Nanobody replacements against the lasso peptide B2 protein of Brevundimonas

The target is the lasso peptide biosynthesis B2 protein from Brevundimonas sp. The site in question combines a largely hydrophobic stretch of strands with neighbouring helices and loops, which offer both side chains to pack against and backbone groups to hydrogen-bond with.

Target sequence: MSATPTVPPIPPPALPTRTIIHEPLRGPLWSDAASALAALWHIHSARRGHGLRPYLDLPSPTAVQADVSRTIVAGGRFWSLLPYLPVEGECLVRSALLMRFLHGLGLKADWVFGVRLNPFTAHCWVQVDGVCLNDDVERLVAYTPIMVR

Starting nanobody sequence: QVQLQESGGGLVQPGGSLRLSCAASGFTIINSIVGWFRQAPGKEREFVAASLVITGSTNYADSVKGRFTISTDNAKNTVYLQMNSLNSGDTAVYYCAAHTLLLDPGGSMEGNTYWGQGTQVTVSS

Predicted complex (target, then binder):
């Protein structure tokens, strides 16, 4: 028996308490190239659309077990690749690119969307099991997660 | 020119219901996070509810969970707040807010924030 009116929606995750962005960079693997190229292609396609929808419609893995340790390590490798990738962007583009990179490696993470109240603004980031892969946790404390993808 | 115009406030008895509306013009709400805030006399403005419109994802202040529902009608470019089981603690000026998502070309979630002028809700004791 799947979802019923008495089953609450899947809540967004708690804010992360750790981040990898201050850790030493991990060197890329040769095998990362295919995933990075596929991620770039997906992001290029999404940017040709309008608004948030093209990013939300990017493919997601349907059956991949989360592997926290491998995902964190892959996040670190992503950081070593990022300066060489022909892409510019803020939180939405960078999070989307990281999610596509992880997906190309068969890995899953949480793409979290949050709001802050003062000022009323929005932000998004990528995390797995309480570890943020692409932002500073001190920045995130002001935000309240409202959606995960 | 961007505007948010609230309506639907008024006087209501405890236990009663009201539905607030917030008509947006000058932008489309589908690419926004929309929210409701309230401010009682002598108090700081507080969060009530928010929605990421495109997905319908919502968040509520603990004090209103189960009693208030935020919703949108994208065809009318309008945000609603259904308020049920009102009590005297809900008396406040209610403000609609929208935060547009800047998705070109930088892909930033940090767009512009717009506020309405507020509508008074009074729950008689």
């Amino acid at each position: 028996m799947s979802a019923t009116p008495t089953v609450p929606p899947i809540p967004p995750p708690a804010l992360p308490t750790r981040t990898i962005i201050h850790e030493p960079l991990r060197g890329p693997l040769w095998s990362d190239a295919a995933s990075a190229l596929a991620a770039l292609w997906h992001i290029h396609s999404a940017r040709r659309g309008h608004g948030l929808r093209p990013y939300l419609d990017l493919p997601s893995p349907t059956a991949v077990q989360a592997d926290v340790s491998r995902t964190i390590v892959a996040g670190g490798r992503f950081w070593s690749l990022l300066p060489y990738l022909p892409v510019e962007g803020e939180c939405l583009v960078r999070s989307a690119l990281l999610m596509r990179f992880l997906h190309g490696l068969g890995l899953k993470a949480d793409w979290v969307f949050g709001v802050r109240l003062n000022p009323f603004t929005a932000h998004c980031w990528v995390q797995v099991d309480g570890v943020c892969l692409n932002d500073d946790v001190e920045r995130l404390v002001a935000y309240t997660p409202i959606m995960v993808r | 020119q961007v505007q948010l115009q609230e309506s639907g406030g008024g006087l209501v008895q405890p236990g009663g219901s009201l539905r607030l509306s917030c008509a947006a013009s000058g932008f489309t709400i589908i690419n926004s996070i929309v929210g409701w805030f309230r401010q009682a006399p002598g108090k700081e403005r507080e969060f009530v509810a928010a929605s990421l419109v495109i997905t319908g994802s919502t968040n509520y202040a603990d004090s209103v969970k189960g009693r208030f529902t935020i919703s949108t009608d994208n065809a009318k470019n309008t945000v609603y707040l259904q308020m049920n089981s009102l009590n005297s603690g809900d008396t406040a000026v209610y403000y609609c807010a929208a935060h547009t998502l800047l998705l070109d070309p930088g892909g930033s979630m940090e767009g512009n924030t717009y506020w309405g002028q507020g509508t008074q809700v009074t729950v008689s004791s």

Residues are numbered sequentially along each chain, without an antibody numbering scheme. All structures and effects on binding here are computed, so they are plausible guesses rather than measurements.

In the starting model, the nanobody gathers Ile33, Phe37, Ala50, Ala97, His99 and Thr113 around target Phe120. Its CDR2 loop lies against target Ile146 and Met147 and reaches the helix bearing target Arg53. CDR3 runs past target Glu90 and Leu92 and sets its own Met109 between helix and strands. Each step is compared with the parent sequence, meaning the best design up to that point.

Step 1. L101F, in CDR3, is predicted to be tolerated, with no clear change in binding. The leucine only grazes target Leu52 and Ala122, whereas the phenylalanine rests against both and reaches target Phe113 and His123. Elsewhere, hydrogen bonds from binder His99 to the target Phe120 backbone and from the binder Pro105 backbone to target Arg47 disappear. The gains and losses may cancel, and the parent sequence stays.

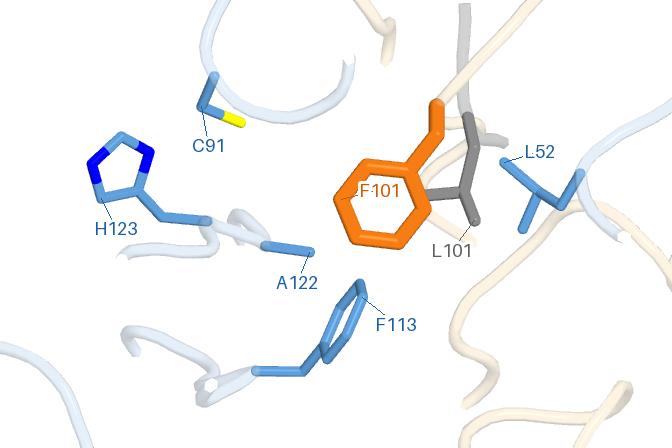
L101F, with the old side chain in gray, the new one in orange, and target Leu52, Cys91, Phe113, Ala122 and His123 in blue. The close-ups each come from a single predicted structure, whose polar contacts are dashed; a bond that most other predictions lack is treated as absent in the text.

Step 2. I33R/S57V, in CDR1 and CDR2, gives a large predicted loss. In the parent sequence, binder Ile33 sits against target Val115, Phe120 and Ala122, and binder Ser57 against target Met147. The variant cannot be placed reliably, so its contacts are unknown. A long, charged arginine probably suits that hydrophobic patch poorly, although the valine may share the blame. Neither is kept.

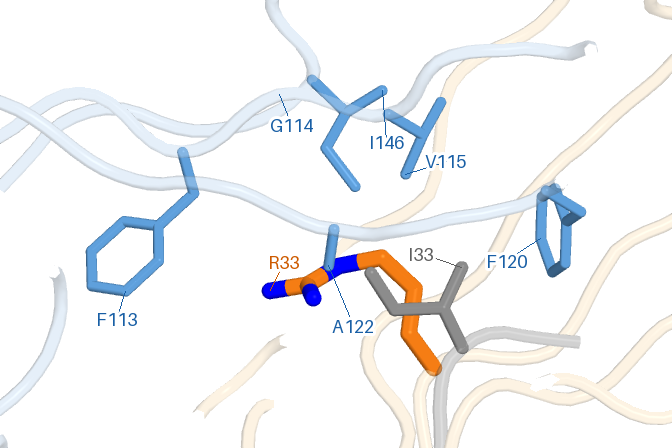
I33R, shown with target Phe113, Val115, Phe120, Ala122 and Ile146.

Step 3. With I54V/S57N, both in CDR2, the nanobody is predicted to bind more tightly. Binder Ile54 lay against target Arg53 and Leu56; the valine instead meets target Leu52 and Arg53, and its backbone hydrogen-bonds to that arginine. Binder Asn57 keeps the serine's contact with target Met147 and adds a hydrogen bond to the target Ile146 backbone. The new bonds plausibly anchor the loop, though the two contributions cannot be separated. This becomes the parent sequence.

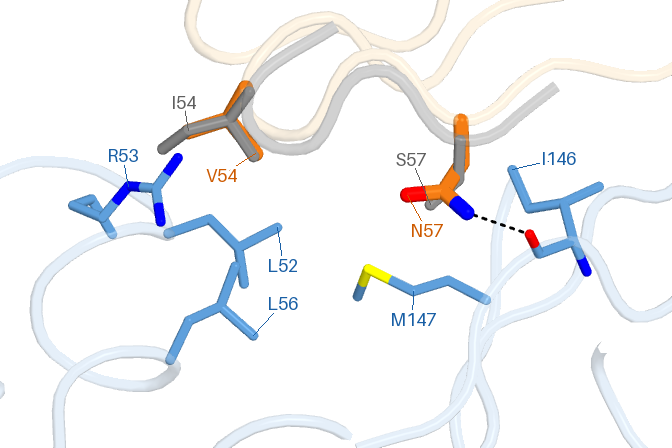
I54V/S57N beside target Leu52, Arg53, Leu56, Ile146 and Met147.

Step 4. Predicted affinity is lower with T55L/L103F, in CDR2 and CDR3. Binder position 55 leaves target Met147 for target Leu56 and Arg149. Binder Leu103 touched target Gly51, Leu52 and Leu92, but the phenylalanine finds no lasting partner. The nanobody shifts, and its Ile33 comes away from target Val115 and Phe120. One or both larger side chains may be levering it out of place, and the pair is dropped.

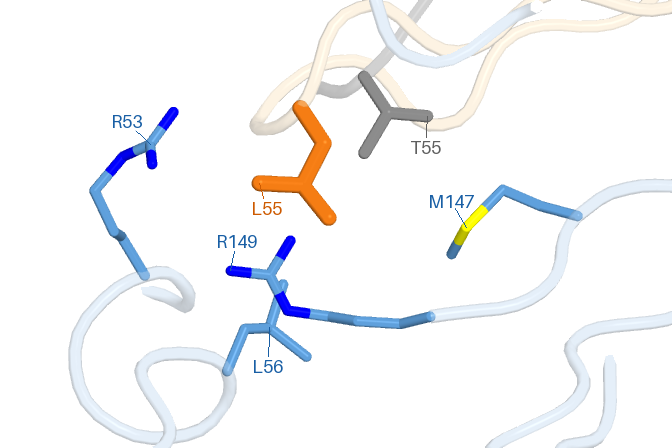
T55L with target Arg53, Leu56, Met147 and Arg149.

Step 5. H99F/D104P, both in CDR3, is predicted to be damaging. Binder His99 lies along target Phe120, Thr121 and Ala122 and hydrogen-bonds to the Phe120 backbone. Phenylalanine has no polar ring atom for that bond and retains only target Ala122. Binder position 104 makes no persistent contact before or after, though proline could restrict the loop's shape. Either change might explain why the nanobody moves and its Ile33 loses its original partners. The parent sequence stands.

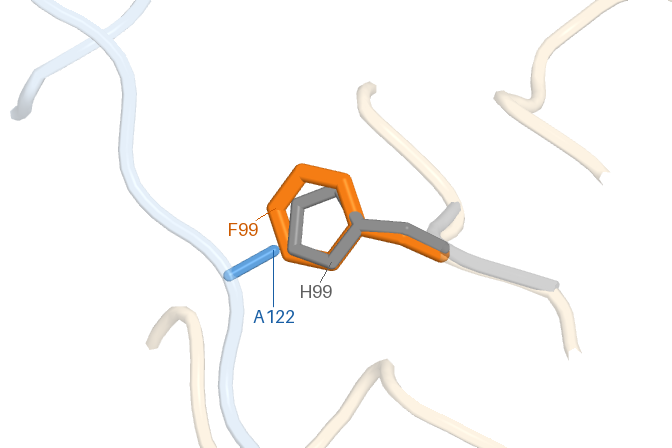
H99F near target Ala122, with the old binder superimposed on the new pose.

Step 6. L101F/D104K, again in CDR3, leaves predicted binding about the same. Binder Phe101 turns the leucine's glancing contacts into packing against target Leu52, Phe113 and Ala122, while binder His99 loses its hold on target Phe120, a trade resembling step 1. Binder Lys104, like the aspartate, has no stable partner, which may be why the charge reversal seems to matter little. Neither replacement is carried forward.

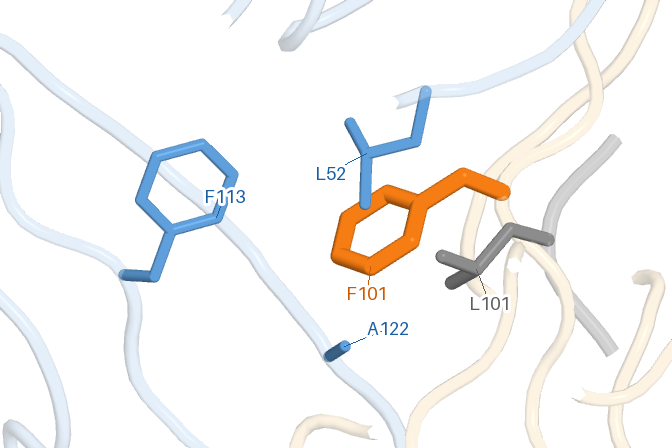
L101F against target Leu52, Phe113 and Ala122.

Step 7. The CDR1 replacement I33W makes predicted binding weaker. Tryptophan keeps the contact with target Ala122 and reaches target Ile146, but gives up target Val115 and Phe120. The bond from binder His99 to the target Phe120 backbone also goes. As a lone replacement, this suggests that hydrophobicity is not enough here: the indole is probably too large for the space isoleucine fills. It is not retained.

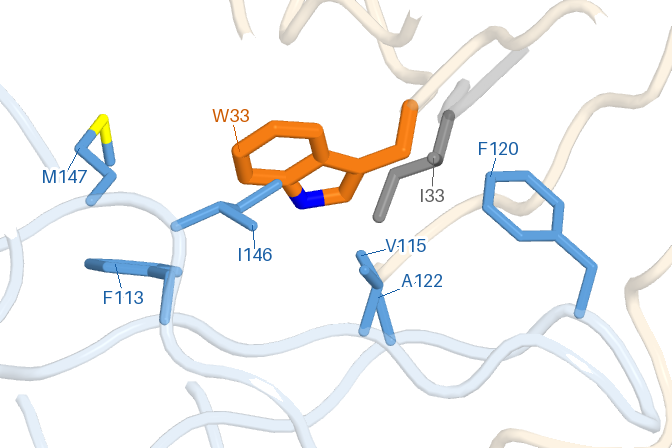
I33W among target Phe113, Val115, Phe120, Ala122, Ile146 and Met147.

Step 8. A97G/G107A, in CDR3, brings a predicted loss. Without its methyl group, binder position 97 only brushes target Phe120, against which it used to pack. Binder Gly107 made a main-chain hydrogen bond with the backbone of target Leu92, and the alanine makes no consistent contact at all. The nanobody repositions, taking its Leu103 off target Gly51 and Leu52. Thinner packing, a loop that needs glycine's flexibility, or both could be responsible. The pair is discarded.

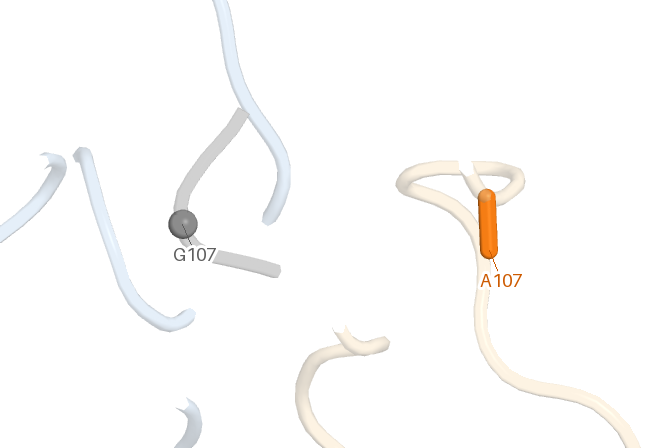
G107A, with the old binder overlaid on the new pose and no target residue near enough to draw.

Step 9. V54E, in CDR2, is predicted to be neutral. Glutamate preserves the valine's packing against target Leu52 and Arg53 and its backbone bond to Arg53, and adds hydrogen bonds to the backbone of both residues. The extra bonds bring no evident benefit, perhaps because stripping water from a carboxylate costs about as much as they return. Valine stays in the parent sequence.

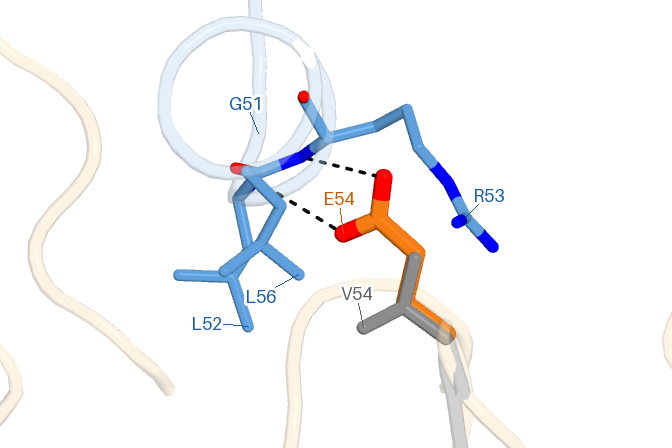
V54E beside target Gly51, Leu52, Arg53 and Leu56.

Step 10. The CDR3 variant A98W/H99K is predicted to bind more weakly. Despite its size, binder Trp98 has no more than the alanine's marginal contact with target Phe120. Binder Lys99 still lies against target Phe120 and Thr121 and now hydrogen-bonds to the threonine, but lacks the histidine's contact with target Ala122 and its bond to the Phe120 backbone. Farther along, binder Pro105 and Gly106 lose their backbone bonds to target Arg47 and Glu90, suggesting a disturbance that spreads through the loop. Both replacements are dropped.

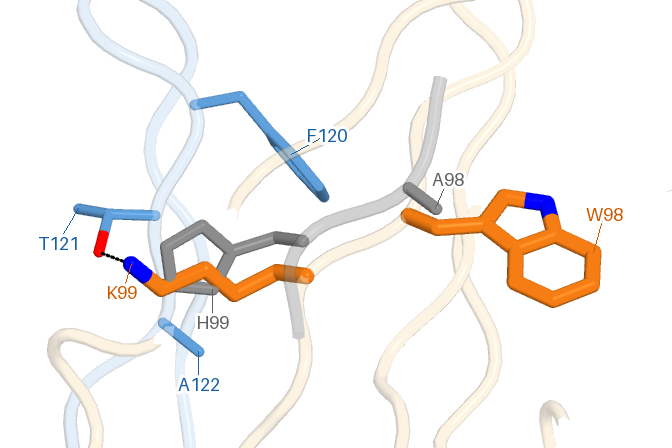
A98W/H99K with target Phe120, Thr121 and Ala122.

Step 11. L103A, in CDR3, is predicted to be tolerated, with affinity essentially unchanged. Alanine gives up the leucine's contacts with target Gly51, Leu52 and Leu92, and the nanobody settles differently. Binder Asn31, Leu52 and Leu101 pick up target Gly51, Phe113 and Ala122 respectively, which may compensate, although the contacts do not fully explain the result. The parent sequence keeps its leucine.

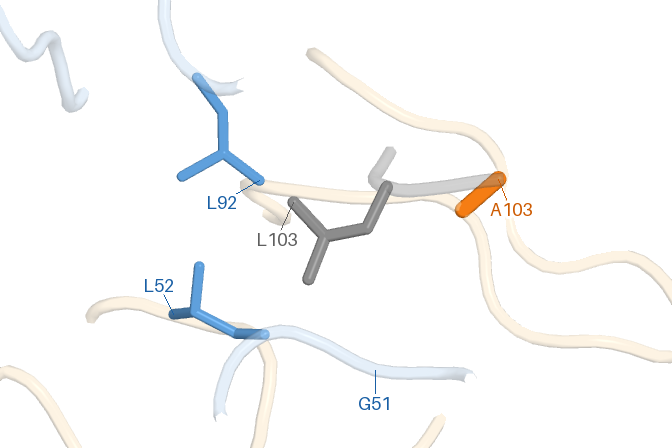
L103A near target Gly51, Leu52 and Leu92.

Step 12. G35I/L52R, in CDR1 and CDR2, is predicted to be severely damaging. Binder Gly35 lies just within reach of target Phe120, and binder Leu52 rests on target Leu52 and Met147. No trustworthy arrangement emerges for the variant, so any explanation rests on those old contacts. Isoleucine may crowd the target's aromatic ring, and arginine would bring charge onto a nonpolar surface. Neither is adopted.

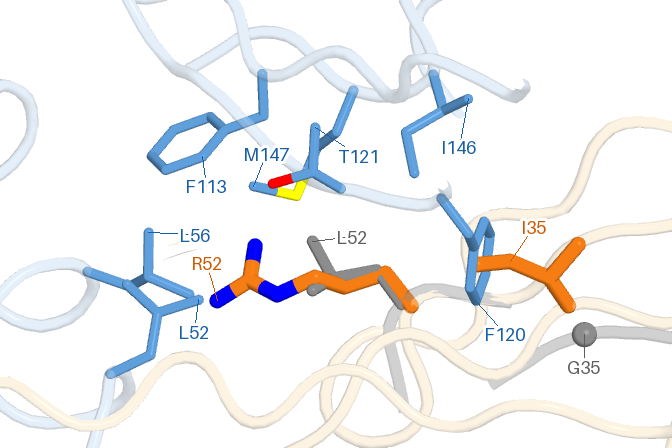
G35I/L52R laid onto the earlier design's pose, with target Leu52, Phe113, Phe120, Ile146 and Met147 among the residues drawn.

Step 13. I33V, in CDR1, yields a predicted gain. Valine holds on to target Val115 and Phe120 and lets go of target Ala122, so added contact does not account for the improvement. Taken with the tryptophan of step 7 and, less directly, the arginine of step 2, it suggests a tight space that a compact hydrophobic group fills with less strain. The replacement joins the parent sequence.

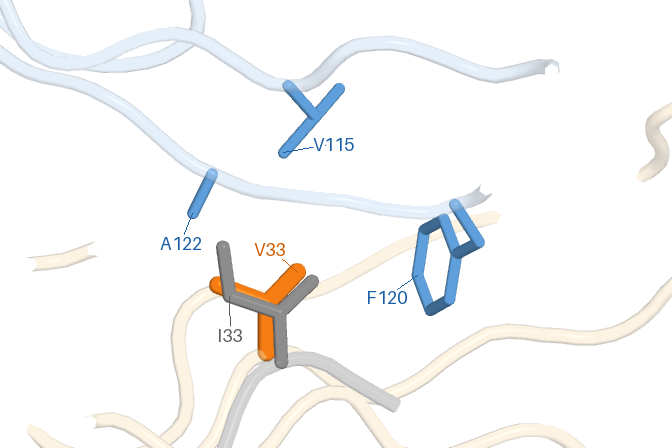
I33V with target Val115, Phe120 and Ala122.

Step 14. Predicted binding is weaker with L101T/G107R, both in CDR3. Binder Leu101 now packs against target Leu52, which threonine only skims. Binder Gly107 bonds through its main chain to the backbone of target Leu92 and Val93; arginine loses this and merely grazes target Glu90. Binder Met109 also withdraws from target Phe113 and Ala122. As in step 8, a side chain at binder position 107 may prevent the loop's close approach, but neither step tests it alone. The parent sequence is unchanged.

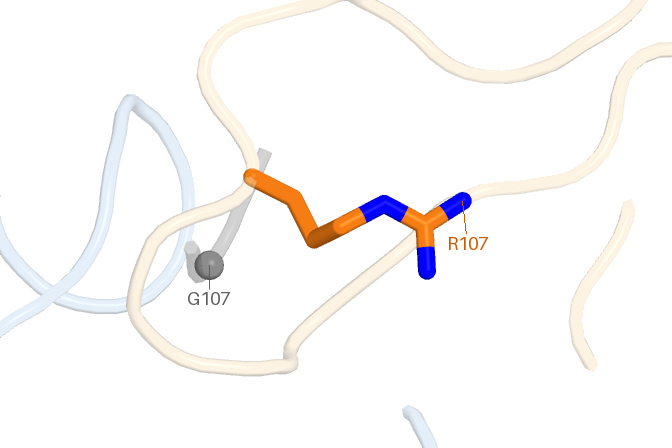
G107R, with the old binder superimposed on the new pose and no target residue within drawing distance.

Step 15. T113E, toward the end of CDR3, lowers predicted affinity. Like the threonine, glutamate packs against target Phe120 and hydrogen-bonds to its backbone, and it also reaches target Pro119. Elsewhere, binder Thr55 loses target Met147. These contacts explain little, though placing a charge beside the aromatic ring may be costly. Threonine is retained.

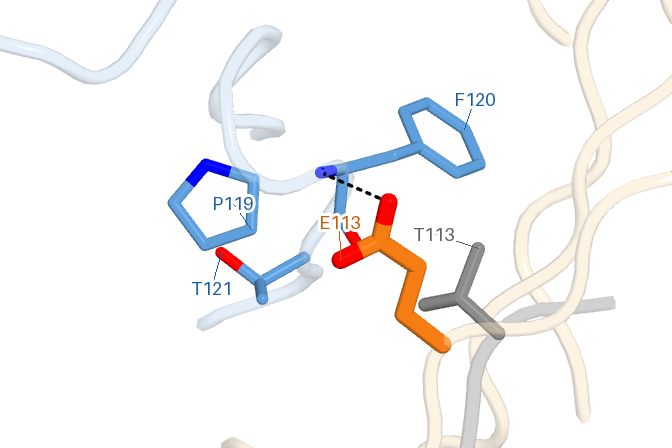
T113E next to target Pro119, Phe120 and Thr121.

Step 16. G35N/L52A, in CDR1 and CDR2, produces a large predicted loss. The variant has no dependable modelled position on the target. Alanine would remove much of the side chain that meets target Leu52 and Met147, while asparagine would add polar bulk where glycine sits near target Phe120. The same binder positions change together in step 12, so it remains unclear which matters more. The pair is set aside.

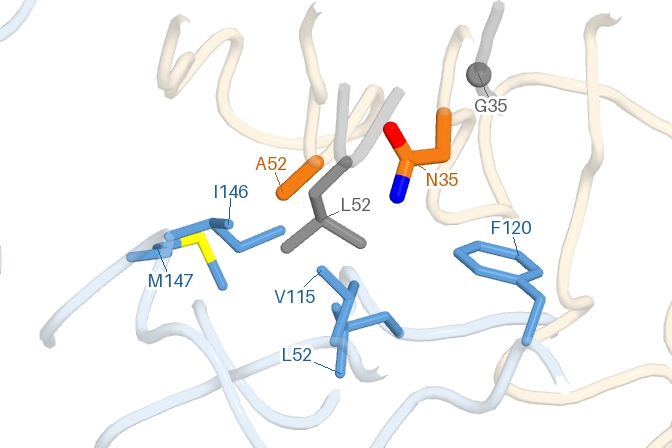
G35N/L52A with target Leu52, Val115, Phe120, Ile146 and Met147.

Step 17. With L52I, in CDR2, the nanobody is predicted to bind more weakly. Isoleucine keeps target Met147 but exchanges target Leu52 for target Ile146, and binder Asn57 loses its bond to the backbone of that isoleucine. Size and hydrophobicity hardly change, so shape is the likely cause, with branching nearer the main chain perhaps unsettling the loop. Leucine stays.

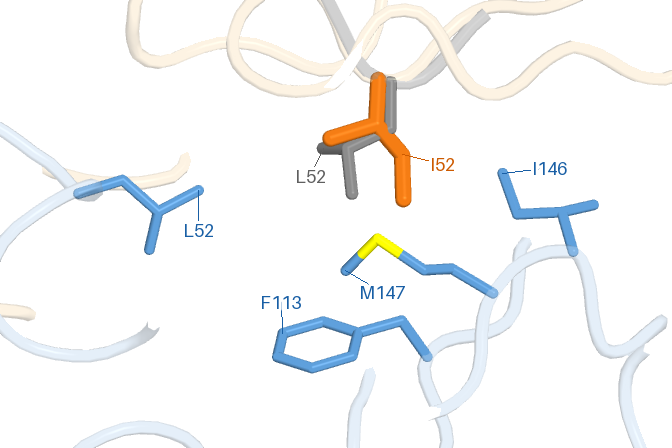
Binder L52I among target Leu52, Phe113, Ile146 and Met147.

Step 18. V34L/L103I, in CDR1 and CDR3, is predicted to be advantageous. Binder position 34 has only a faint contact with target Phe120 either way. Binder Ile103 keeps the leucine's contacts with target Gly51 and Leu52 and adds target Tyr55 and Leu92. Binder Gly107 gains a backbone bond with target Glu90, and binder Met109 reaches target Leu52 as binder Leu101 leaves it. Better seating of CDR3 is a reasonable reading, but binder Leu34 could contribute indirectly. Both are carried forward.

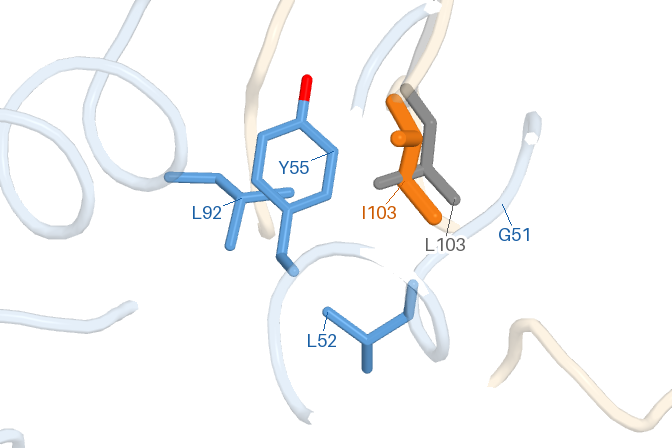
L103I against target Gly51, Leu52, Tyr55 and Leu92.

The best design overall carries I33V/V34L/I54V/S57N/L103I. Its predicted binding is much stronger than that of the starting nanobody, and its interface is modelled with confidence.

Final sequence: QVQLQESGGGLVQPGGSLRLSCAASGFTIINSVLGWFRQAPGKEREFVAASLVVTGNTNYADSVKGRFTISTDNAKNTVYLQMNSLNSGDTAVYYCAAHTLLIDPGGSMEGNTYWGQGTQVTVSS

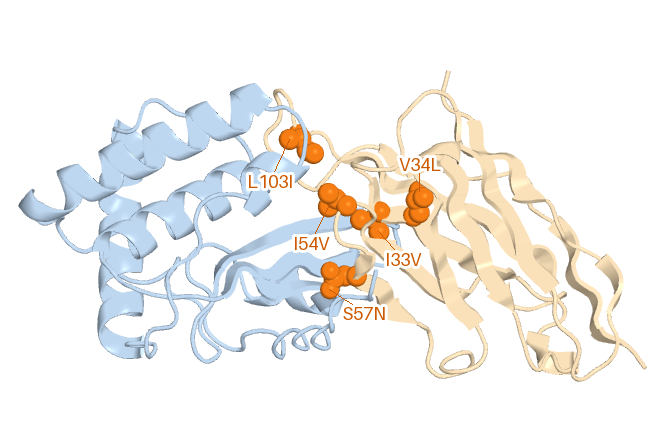
The whole final complex, with the target in pale blue, the binder in pale orange, and side chains that differ from the start as orange spheres.

The predictions favor a close, uncharged fit around target Phe120, built from binder Val33, Phe37, Ala50, Ala97, His99 and Thr113. Binder position 33 does best with a compact hydrophobic side chain, valine ahead of isoleucine and tryptophan behind both, and position 113 prefers threonine to glutamate. Binder Gly35, Ala97 and the hydrogen-bonding His99 look worth keeping, though each is changed only alongside another residue.

In CDR2, they favor leucine at binder position 52 against target Met147, where even isoleucine is a predicted loss. They also favor binder Val54 paired with Asn57, which hydrogen-bond to target Arg53 and the target Ile146 backbone respectively. In CDR3, the preferred arrangement has binder Gly106 and Gly107 bonding to the target backbone from Glu90 to Val93, with binder Met109 nestled nearby and binder Glu110 forming a salt bridge with target Arg139, although those last two binder residues are never varied. Binder Ile103 is favored in company with Leu34, yet alanine is tolerated at 103, as are glutamate at 54 and phenylalanine at 101.

What the predictions discourage is added bulk or charge around target Phe120 and, on the evidence of paired replacements, a side chain at binder position 107. Extra contacts alone are a poor guide to predicted affinity, since a local gain often comes with a loss elsewhere in the interface.